# Mutational analysis of a minibinder against a bacterial sigma-70 factor

The binder covers a largely helical surface of a bacterial sigma-70 family RNA polymerase sigma factor, where aromatic and aliphatic side chains lie among charged ones. It is a 78-residue minibinder that meets this surface mainly through its second helix. All structures here are computed, as is every verdict on whether binding strengthens, weakens or holds; nothing is measured.

Target sequence: MENLVKKAKSGDSNAFSQLIRMNTQSMYKVAWAYLKNDEDVADAISETILNCYEKLSTLKKDSYFKTWMIRILINNCNEMLRHKGRVFPAVEMEEGTFEEPGYLDCEWKEILASLDEKYKTVILLYYSKALSVKEIAALLGISQNTVLTRLSRARKQLRAEYEGGYIHG

Starting binder: MKKKPSKEEVREVFESVIDLYRDEYEKYAEERGKKLEEVDLEDFLLNLFFPLFFWREEVEKNPKQKEAYEKLKKLFGR

In silico complex, binder last:
Amino acid sequence: MENLVKKAKSGDSNAFSQLIRMNTQSMYKVAWAYLKNDEDVADAISETILNCYEKLSTLKKDSYFKTWMIRILINNCNEMLRHKGRVFPAVEMEEGTFEEPGYLDCEWKEILASLDEKYKTVILLYYSKALSVKEIAALLGISQNTVLTRLSRARKQLRAEYEGGYIHG
Amino acid sequence: MKKKPSKEEVREVFESVIDLYRDEYEKYAEERGKKLEEVDLEDFLLNLFFPLFFWREEVEKNPKQKEAYEKLKKLFGR
């Protein structure tokens, strides 16, 4: 990866494309955890690719590319969530059957609803399988031990919600 | 009210799924600086269960993963 980052910084567009392909699955996993909608995920990833292309020269260490890119992606996901809240007032009426992207995640959202935001973030990043403990620590600017502690505390709370019969089989 | 599975129940489920998830078990121990024999098996199985639940649509398409998921669900969901 670092060799491709160096080549991409020097203007090699094939190196940049290969670098993106190597990380597409990680981007998908993270974006899906936030957005739970295939169209929104595709939009966030496309915007992130453009941002990475434009800002690659600002990356201070080539070894940080993945966590740097994921930070940009998370920012884009959050902006999309804020924008949807501002543009779409809650005035629509249900006119019978409707299809809602991400309805399969309702149980997961309800389980996470009681968690502090910092615990939700670590759980989403870790259980999405996109990032290691080390990568999550770098992304969030906290120690690996803090990541593990947050995961442990969050698991205990999730276990309590699950034992209450919240998770549907 | 279900409290905690017994150590025997945890061990039985662990042994039934470990062949499929041995890499995850080793990574779990390494991340925490523990030897494999020092791992809390209940916490490991819980750490394995939640990502399977998160990705359950894909898990249900794979018979081995679906079987493992159902065992973990039974262990923790009583």
């Amino acid at each position: 990866m670092e060799n491709l980052v160096k080549k991409a910084k020097s203007g090699d567009s094939n190196a940049f494309s290969q670098l993106i392909r190597m990380n597409t699955q990680s981007m998908y996993k993270v974006a899906w955890a936030y957005l739970k909608n295939d169209e929104d995920v595709a939009d966030a990833i496309s915007e992130t690719i453009l941002n990475c292309y434009e800002k690659l020269s600002t990356l201070k260490k080539d070894s940080y590319f993945k966590t740097w890119m994921i930070r940009i992606l998370i920012n884009n996901c959050n902006e999309m969530l804020r924008h949807k809240g501002r543009v779409f007032p809650a005035v629509e009426m249900e006119e019978g059957t409707f299809e809602e992207p991400g309805y399969l995640d309702c149980e997961w959202k309800e389980i996470l609803a009681s968690l502090d935001e910092k615990y939700k973030t670590v759980i989403l990043l870790y259980y999405s399988k996109a990032l290691s403990v080390k990568e999550i620590a770098a992304l969030l600017g906290i120690s690996q031990n803090t990541v593990l502690t947050r995961l442990s505390r969050a698991r205990k709370q999730l276990r309590a919600e699950y034992e209450g019969g919240y998770i549907h089989g | 009210m279900k409290k905690k599975p017994s150590k025997e129940e945890v061990r039985e489920v662990f042994e039934s799924v470990i062949d499929l998830y041995r890499d995850e078990y080793e990574k779990y121990a390494e991340e925490r600086g523990k030897k494999l024999e020092e791992v809390d098996l209940e916490d490991f199985l819980l750490n394995l269960f939640f990502p399977l639940f998160f990705w359950r649509e894909e898990v249900e398409k794979n018979p081995k993963q679906k079987e493992a998921y159902e065992k973990l669900k039974k262990l923790f969901g009583r």

Mutations always refer to the binder. Each variant is built on and compared with the parent, the best design up to that point.

## R32E/W55D

R32, in helix 1, touches target L148 and lies near the like-charged R155. W55, in helix 2, rests against target K29, W32 and S128 and hydrogen-bonds to the backbone of Y127 and S128. The variant ranks worse and is dropped. It cannot be placed reliably on the target, possibly because a small carboxylate cannot replace the broad indole ring.

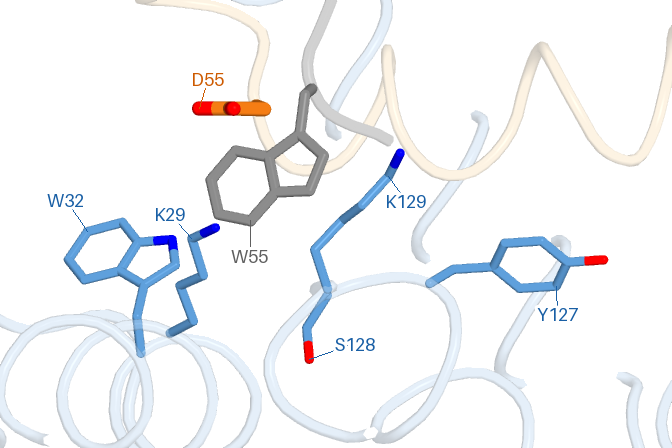
W55D beside target K29, W32, Y127, S128 and K129, with the old side chain gray, the new one orange and target residues blue. Only one of the repeated predictions is pictured each time, with dashes for its possible hydrogen bonds; the discussion ignores those that don't recur across predictions.

## W55T/G77Y

W55 now becomes threonine, while G77, which grazes target Y162 from helix 3, becomes tyrosine. The pair comes out far behind in the prediction, again without a dependable binding mode. Both variants lack W55, which suggests that the tryptophan matters, although neither isolates it.

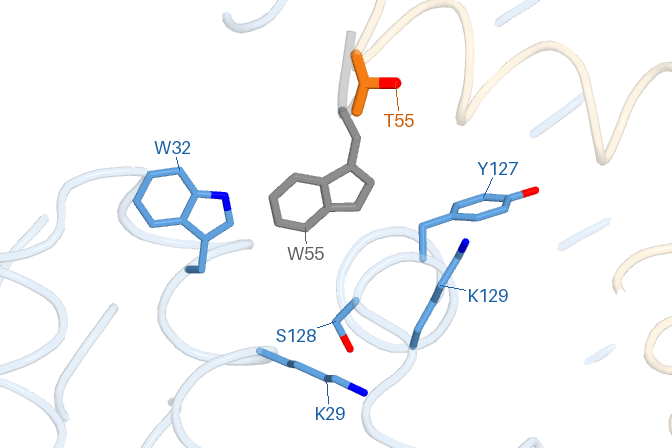
W55T beside target K29, W32, Y127, S128 and K129.

## K3E/G77F

K3, in the N-terminal loop, brushes target R159 and E163, and G77 offers Y162 no side chain. These mutations are expected to help, and the variant becomes the parent. F77 lies against target R159 and Y162, while E3 stays marginal. The added ring plausibly outweighs the loss of F49's contact with target Y162 and W55's hydrogen bond to Y127, though E3 may contribute.

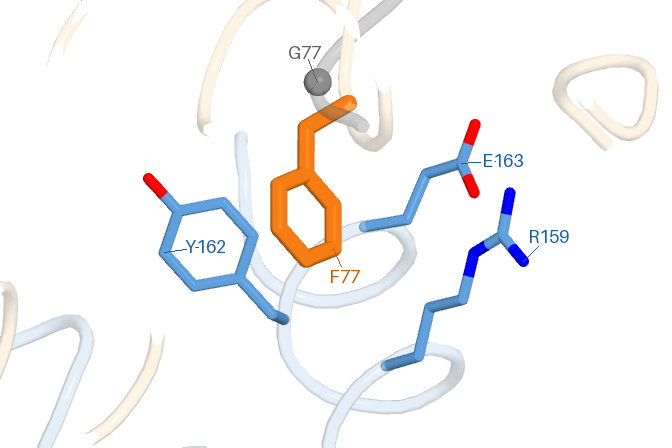
G77F beside target R159, Y162 and E163.

## F53K/F77G

F53, in helix 2, contacts target E107, W108, I111 and Y162; F77 covers R159 and Y162. The variant ranks worse, so the parent stands. K53 forms a salt bridge with target E107, but G77 makes no lasting contact and N47 loses its hydrogen bond to target Y127. The new charge pair apparently cannot repay the lost nonpolar packing.

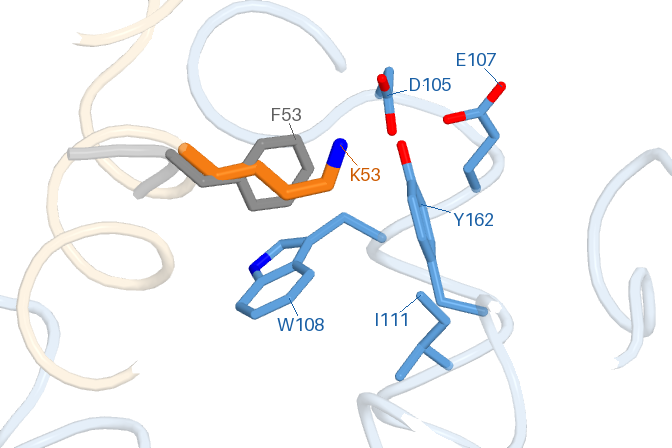
F53K beside target D105, E107, W108, I111 and Y162.

## K2Q/F50L

K2 only skims target E163, whereas F50, in helix 2, sits among W108, Y127, R155 and L158. The prediction is about level, and the parent is kept. L50 retains target Y127 and L158. The binder shifts, giving up contacts from E31 and R32 while D40 pairs with target R159, so gains and losses may cancel.

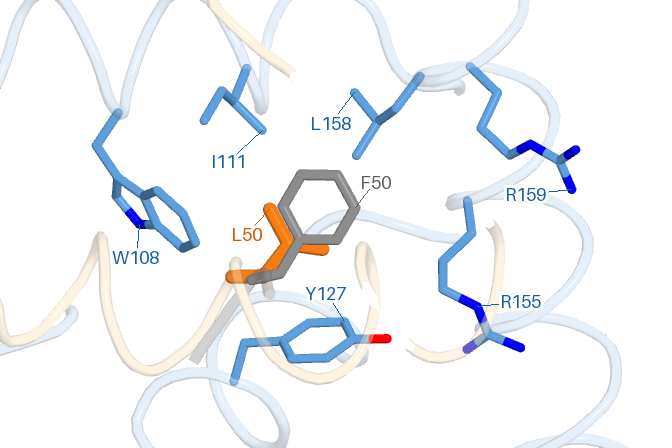
F50L beside target W108, I111, Y127, R155, L158 and R159.

## R32N/F53L

R32 still holds its positive charge near target R155, and F53 spans E107, W108, I111 and Y162. This variant comes out ahead in the prediction and is carried forward. In a shifted pose, N32 hydrogen-bonds to target R155, L53 touches W108, and D40 pairs with R159. Relief of charge repulsion is a likely contributor, with leucine keeping position 53 nonpolar.

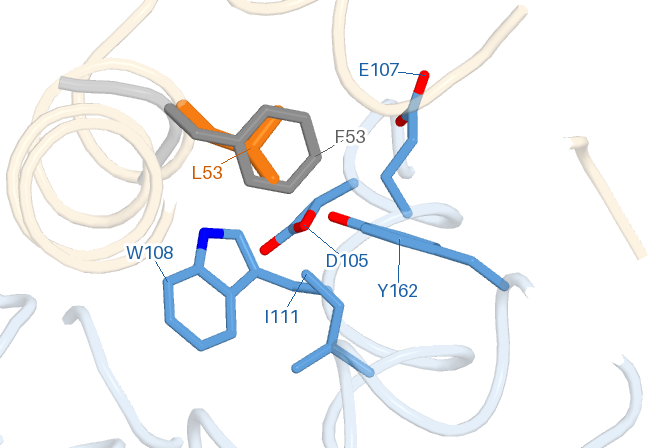
F53L beside target D105, E107, W108, I111 and Y162.

## F50W/F54S

F50 contacts target W108, I111, Y127 and L158, and F54, a turn further along, contacts W32, A33 and W108. The mutations are expected to hurt considerably and are discarded. W50 trades target L158 for Y162, and S54 hydrogen-bonds to W32 and K36. The binder moves, and N32 and D43 lose their bonds to target R155, perhaps because tryptophan is too bulky here.

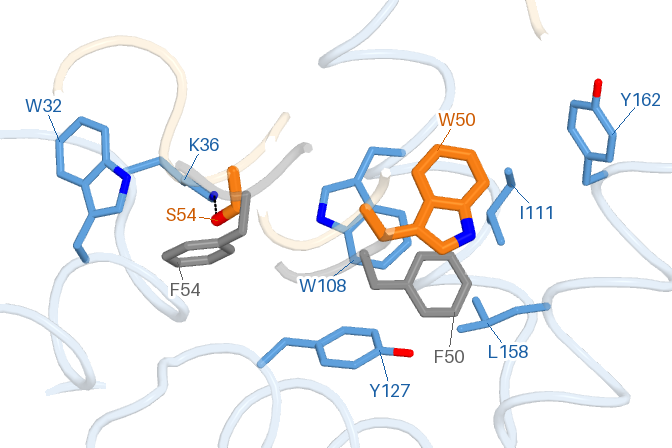
F50W and F54S beside target W32, K36, W108, I111, Y127, L158 and Y162.

## K2R/E31V/E42R

K2 is peripheral. E31, in helix 1, hydrogen-bonds to target Y126 and touches L148; E42, in helix 2, forms a salt bridge with R159. The variant ranks far worse and is set aside, with no reliable pose. Valine cannot supply the side-chain hydrogen bond, and R42 would probably repel target R159.

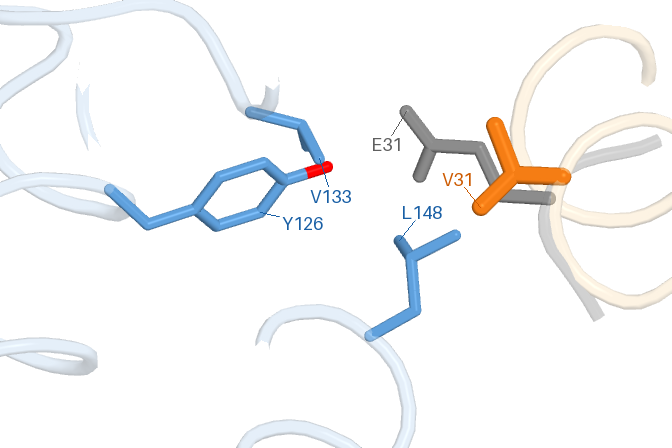
E31V, laid onto the parent's pose, beside target Y126, V133 and L148.

## N47S/R56Y

In helix 2, N47 hydrogen-bonds to target Y127 and R155, and R56 leans on L104. The prediction puts this variant behind the parent, which is retained. Both new residues touch the same partners, but S47 makes neither hydrogen bond, presumably because serine is too short.

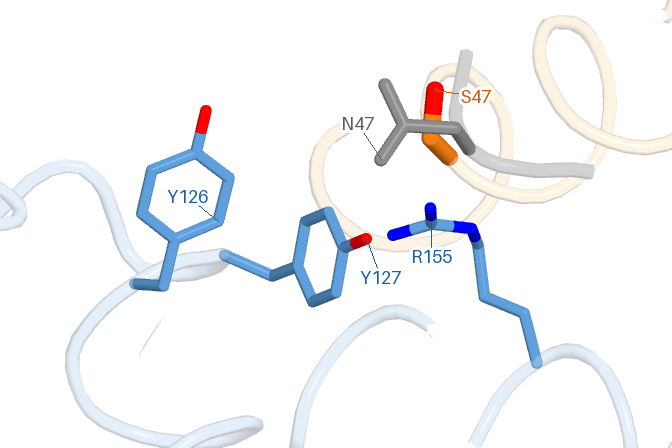
N47S beside target Y126, Y127 and R155.

## P51G/F54S/E57G

Along helix 2, P51 contacts target Y127 and K129, F54 contacts W32, A33, W108 and S128, and E57 grazes L104. The variant ranks better and replaces the parent. Both glycines make only faint contact, while S54 touches target W108 and Y127 and forms a backbone hydrogen bond with K36. The binder resettles, bringing E31 against target Y126 and V133 and F49 against Y162, although N32 and D40 lose their bonds to R155 and R159.

Smaller side chains may permit a better fit, but the contacts give no clear explanation. Since F54S is tolerated here, the earlier F50W/F54S result more likely reflects the tryptophan or the combination.

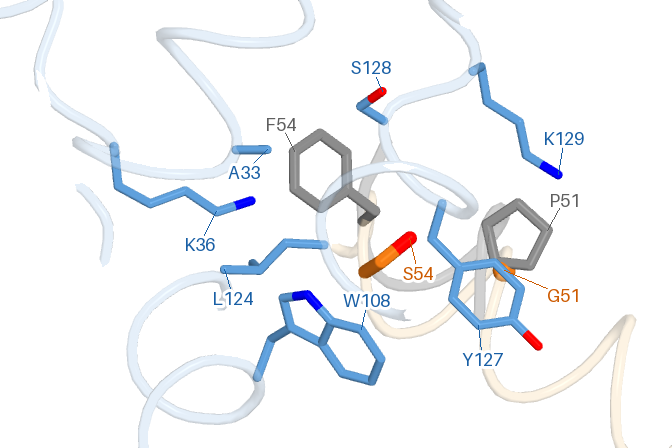
F54S and P51G beside target A33, K36, W108, L124, Y127, S128 and K129.

## G57R/F77H

G57 hardly reaches target L104 and D105, while F77 lies against R159 and Y162. The pair is expected to help and is adopted. R57 forms a salt bridge with target D38, hydrogen-bonds to Y28 and lies along W32; W55 also gains contact with target Y28. H77 keeps Y162. Arginine's long, charged side chain suits this acidic and aromatic patch and probably contributes, though it is not tested alone.

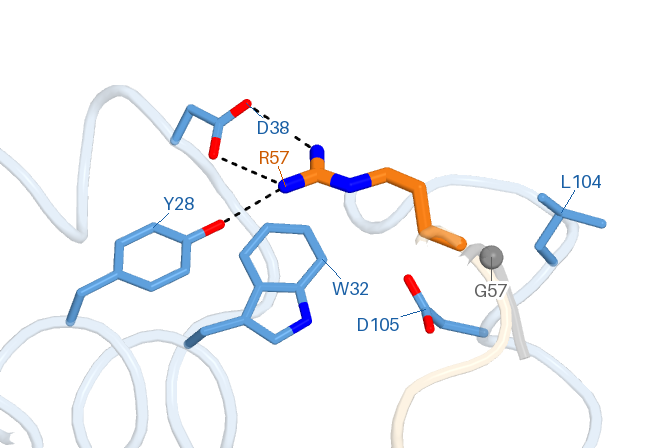
G57R beside target Y28, W32, D38, L104 and D105.

## E31D/L46K

E31 hydrogen-bonds to target Y126 and rests on Y126 and V133. L46, in helix 2, lies against target R155 and R159. The variant falls far behind in the prediction and is not kept. D31 preserves the hydrogen bond and the V133 contact, whereas K46 loses R155 and brings a positive charge beside R159. Repulsion is the likelier cause.

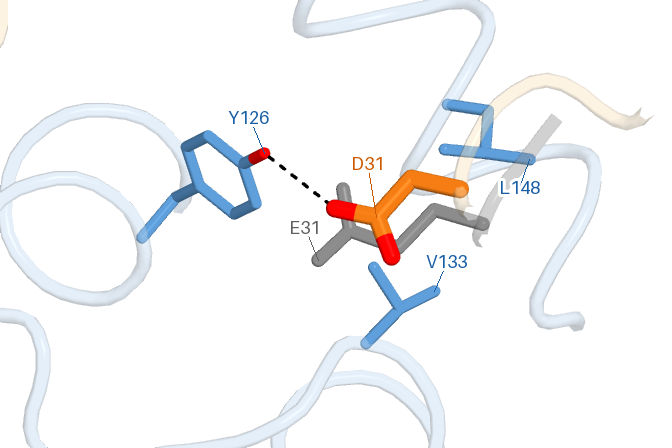
E31D beside target Y126, V133 and L148.

## Y28R/E42D

The binder's Y28, in helix 1, lightly touches target Y126 and R155, and E42 both packs against and pairs with R159. The variant ranks far worse, leaving the parent in place. D42 keeps the salt bridge without the packing, R28 sits near target R155, and E31 loses its hold on Y126. Like charges again seem unfavorable, and the shorter acid may add to the cost.

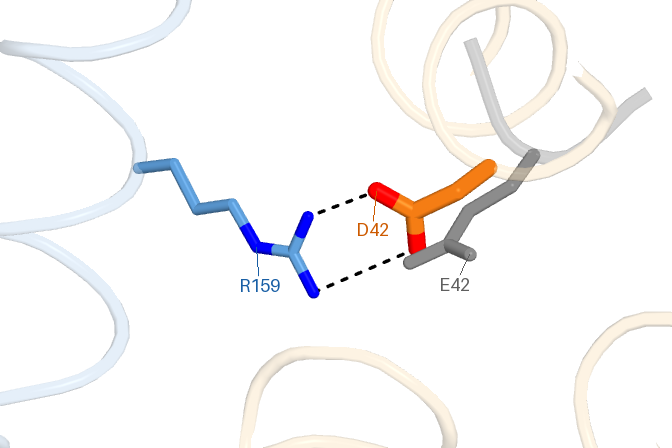
E42D beside target R159.

## K73Y/R78Y

K73, in helix 3, just reaches target Y162, and the terminal R78 has no persistent partner. The tyrosines are expected to hurt greatly and are dropped. No trustworthy pose emerges, which the sparse original contacts do not explain.

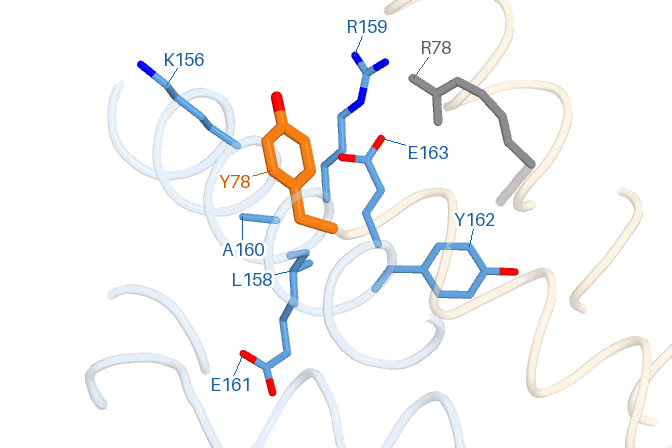
R78Y, laid onto the parent's pose, beside target K156, L158, R159, A160, E161, Y162 and E163.

## E31Q/E42L

E31 engages target Y126 and V133, and E42 pairs with R159. This variant comes out far behind in the prediction and cannot be positioned with confidence. Leucine cannot form the salt bridge, and removing both acids probably weakens the electrostatic match to the target's arginines.

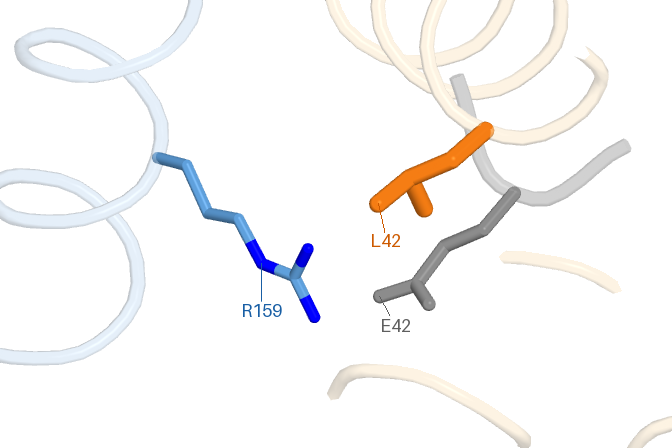
E42L, laid onto the parent's pose, beside target R159.

## The resulting design

The best design is the G57R/F77H variant, which ranks far better than the start and has a confidently predicted interface. Its net changes are K3E/R32N/P51G/F53L/F54S/E57R/G77H.

Final binder: MKEKPSKEEVREVFESVIDLYRDEYEKYAEENGKKLEEVDLEDFLLNLFFGLLSWRREVEKNPKQKEAYEKLKKLFHR

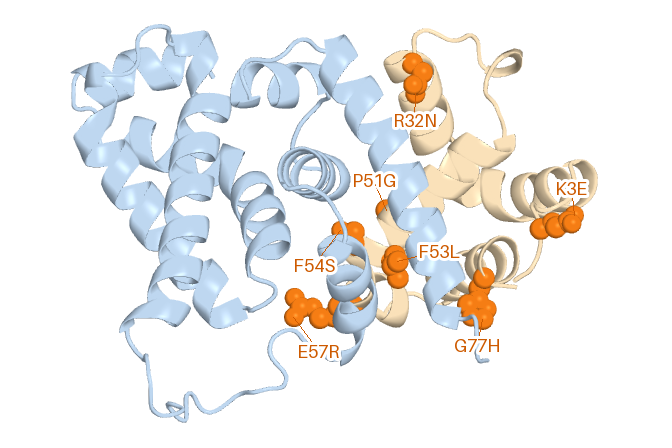
The final complex, with the target pale blue, the binder pale orange and side chains that differ from the start as orange spheres.

## What the target asks of a binder

Because mutations come in groups, individual preferences remain inferences. The predictions favor a nonpolar core along helix 2: L46 against target R155 and R159, phenylalanine or leucine at 50 against Y127 and L158, and L53 against W108. They also favor W55 beside target K29, W32 and S128. Small residues are accommodated together at 51 and 54, and a ring at 77 covers target Y162.

Around this core, the favored polar residues are E31 for target Y126, E42 for R159, N47 for Y127 and R155, and R57 for D38, Y28 and W32. The predictions argue against positive charge near target R155 and R159, particularly at binder positions 28, 32, 42 and 46. They also disfavor variants carrying a small residue at 55, tryptophan at 50, lysine at 53, serine at 47, or paired tyrosines at 73 and 78.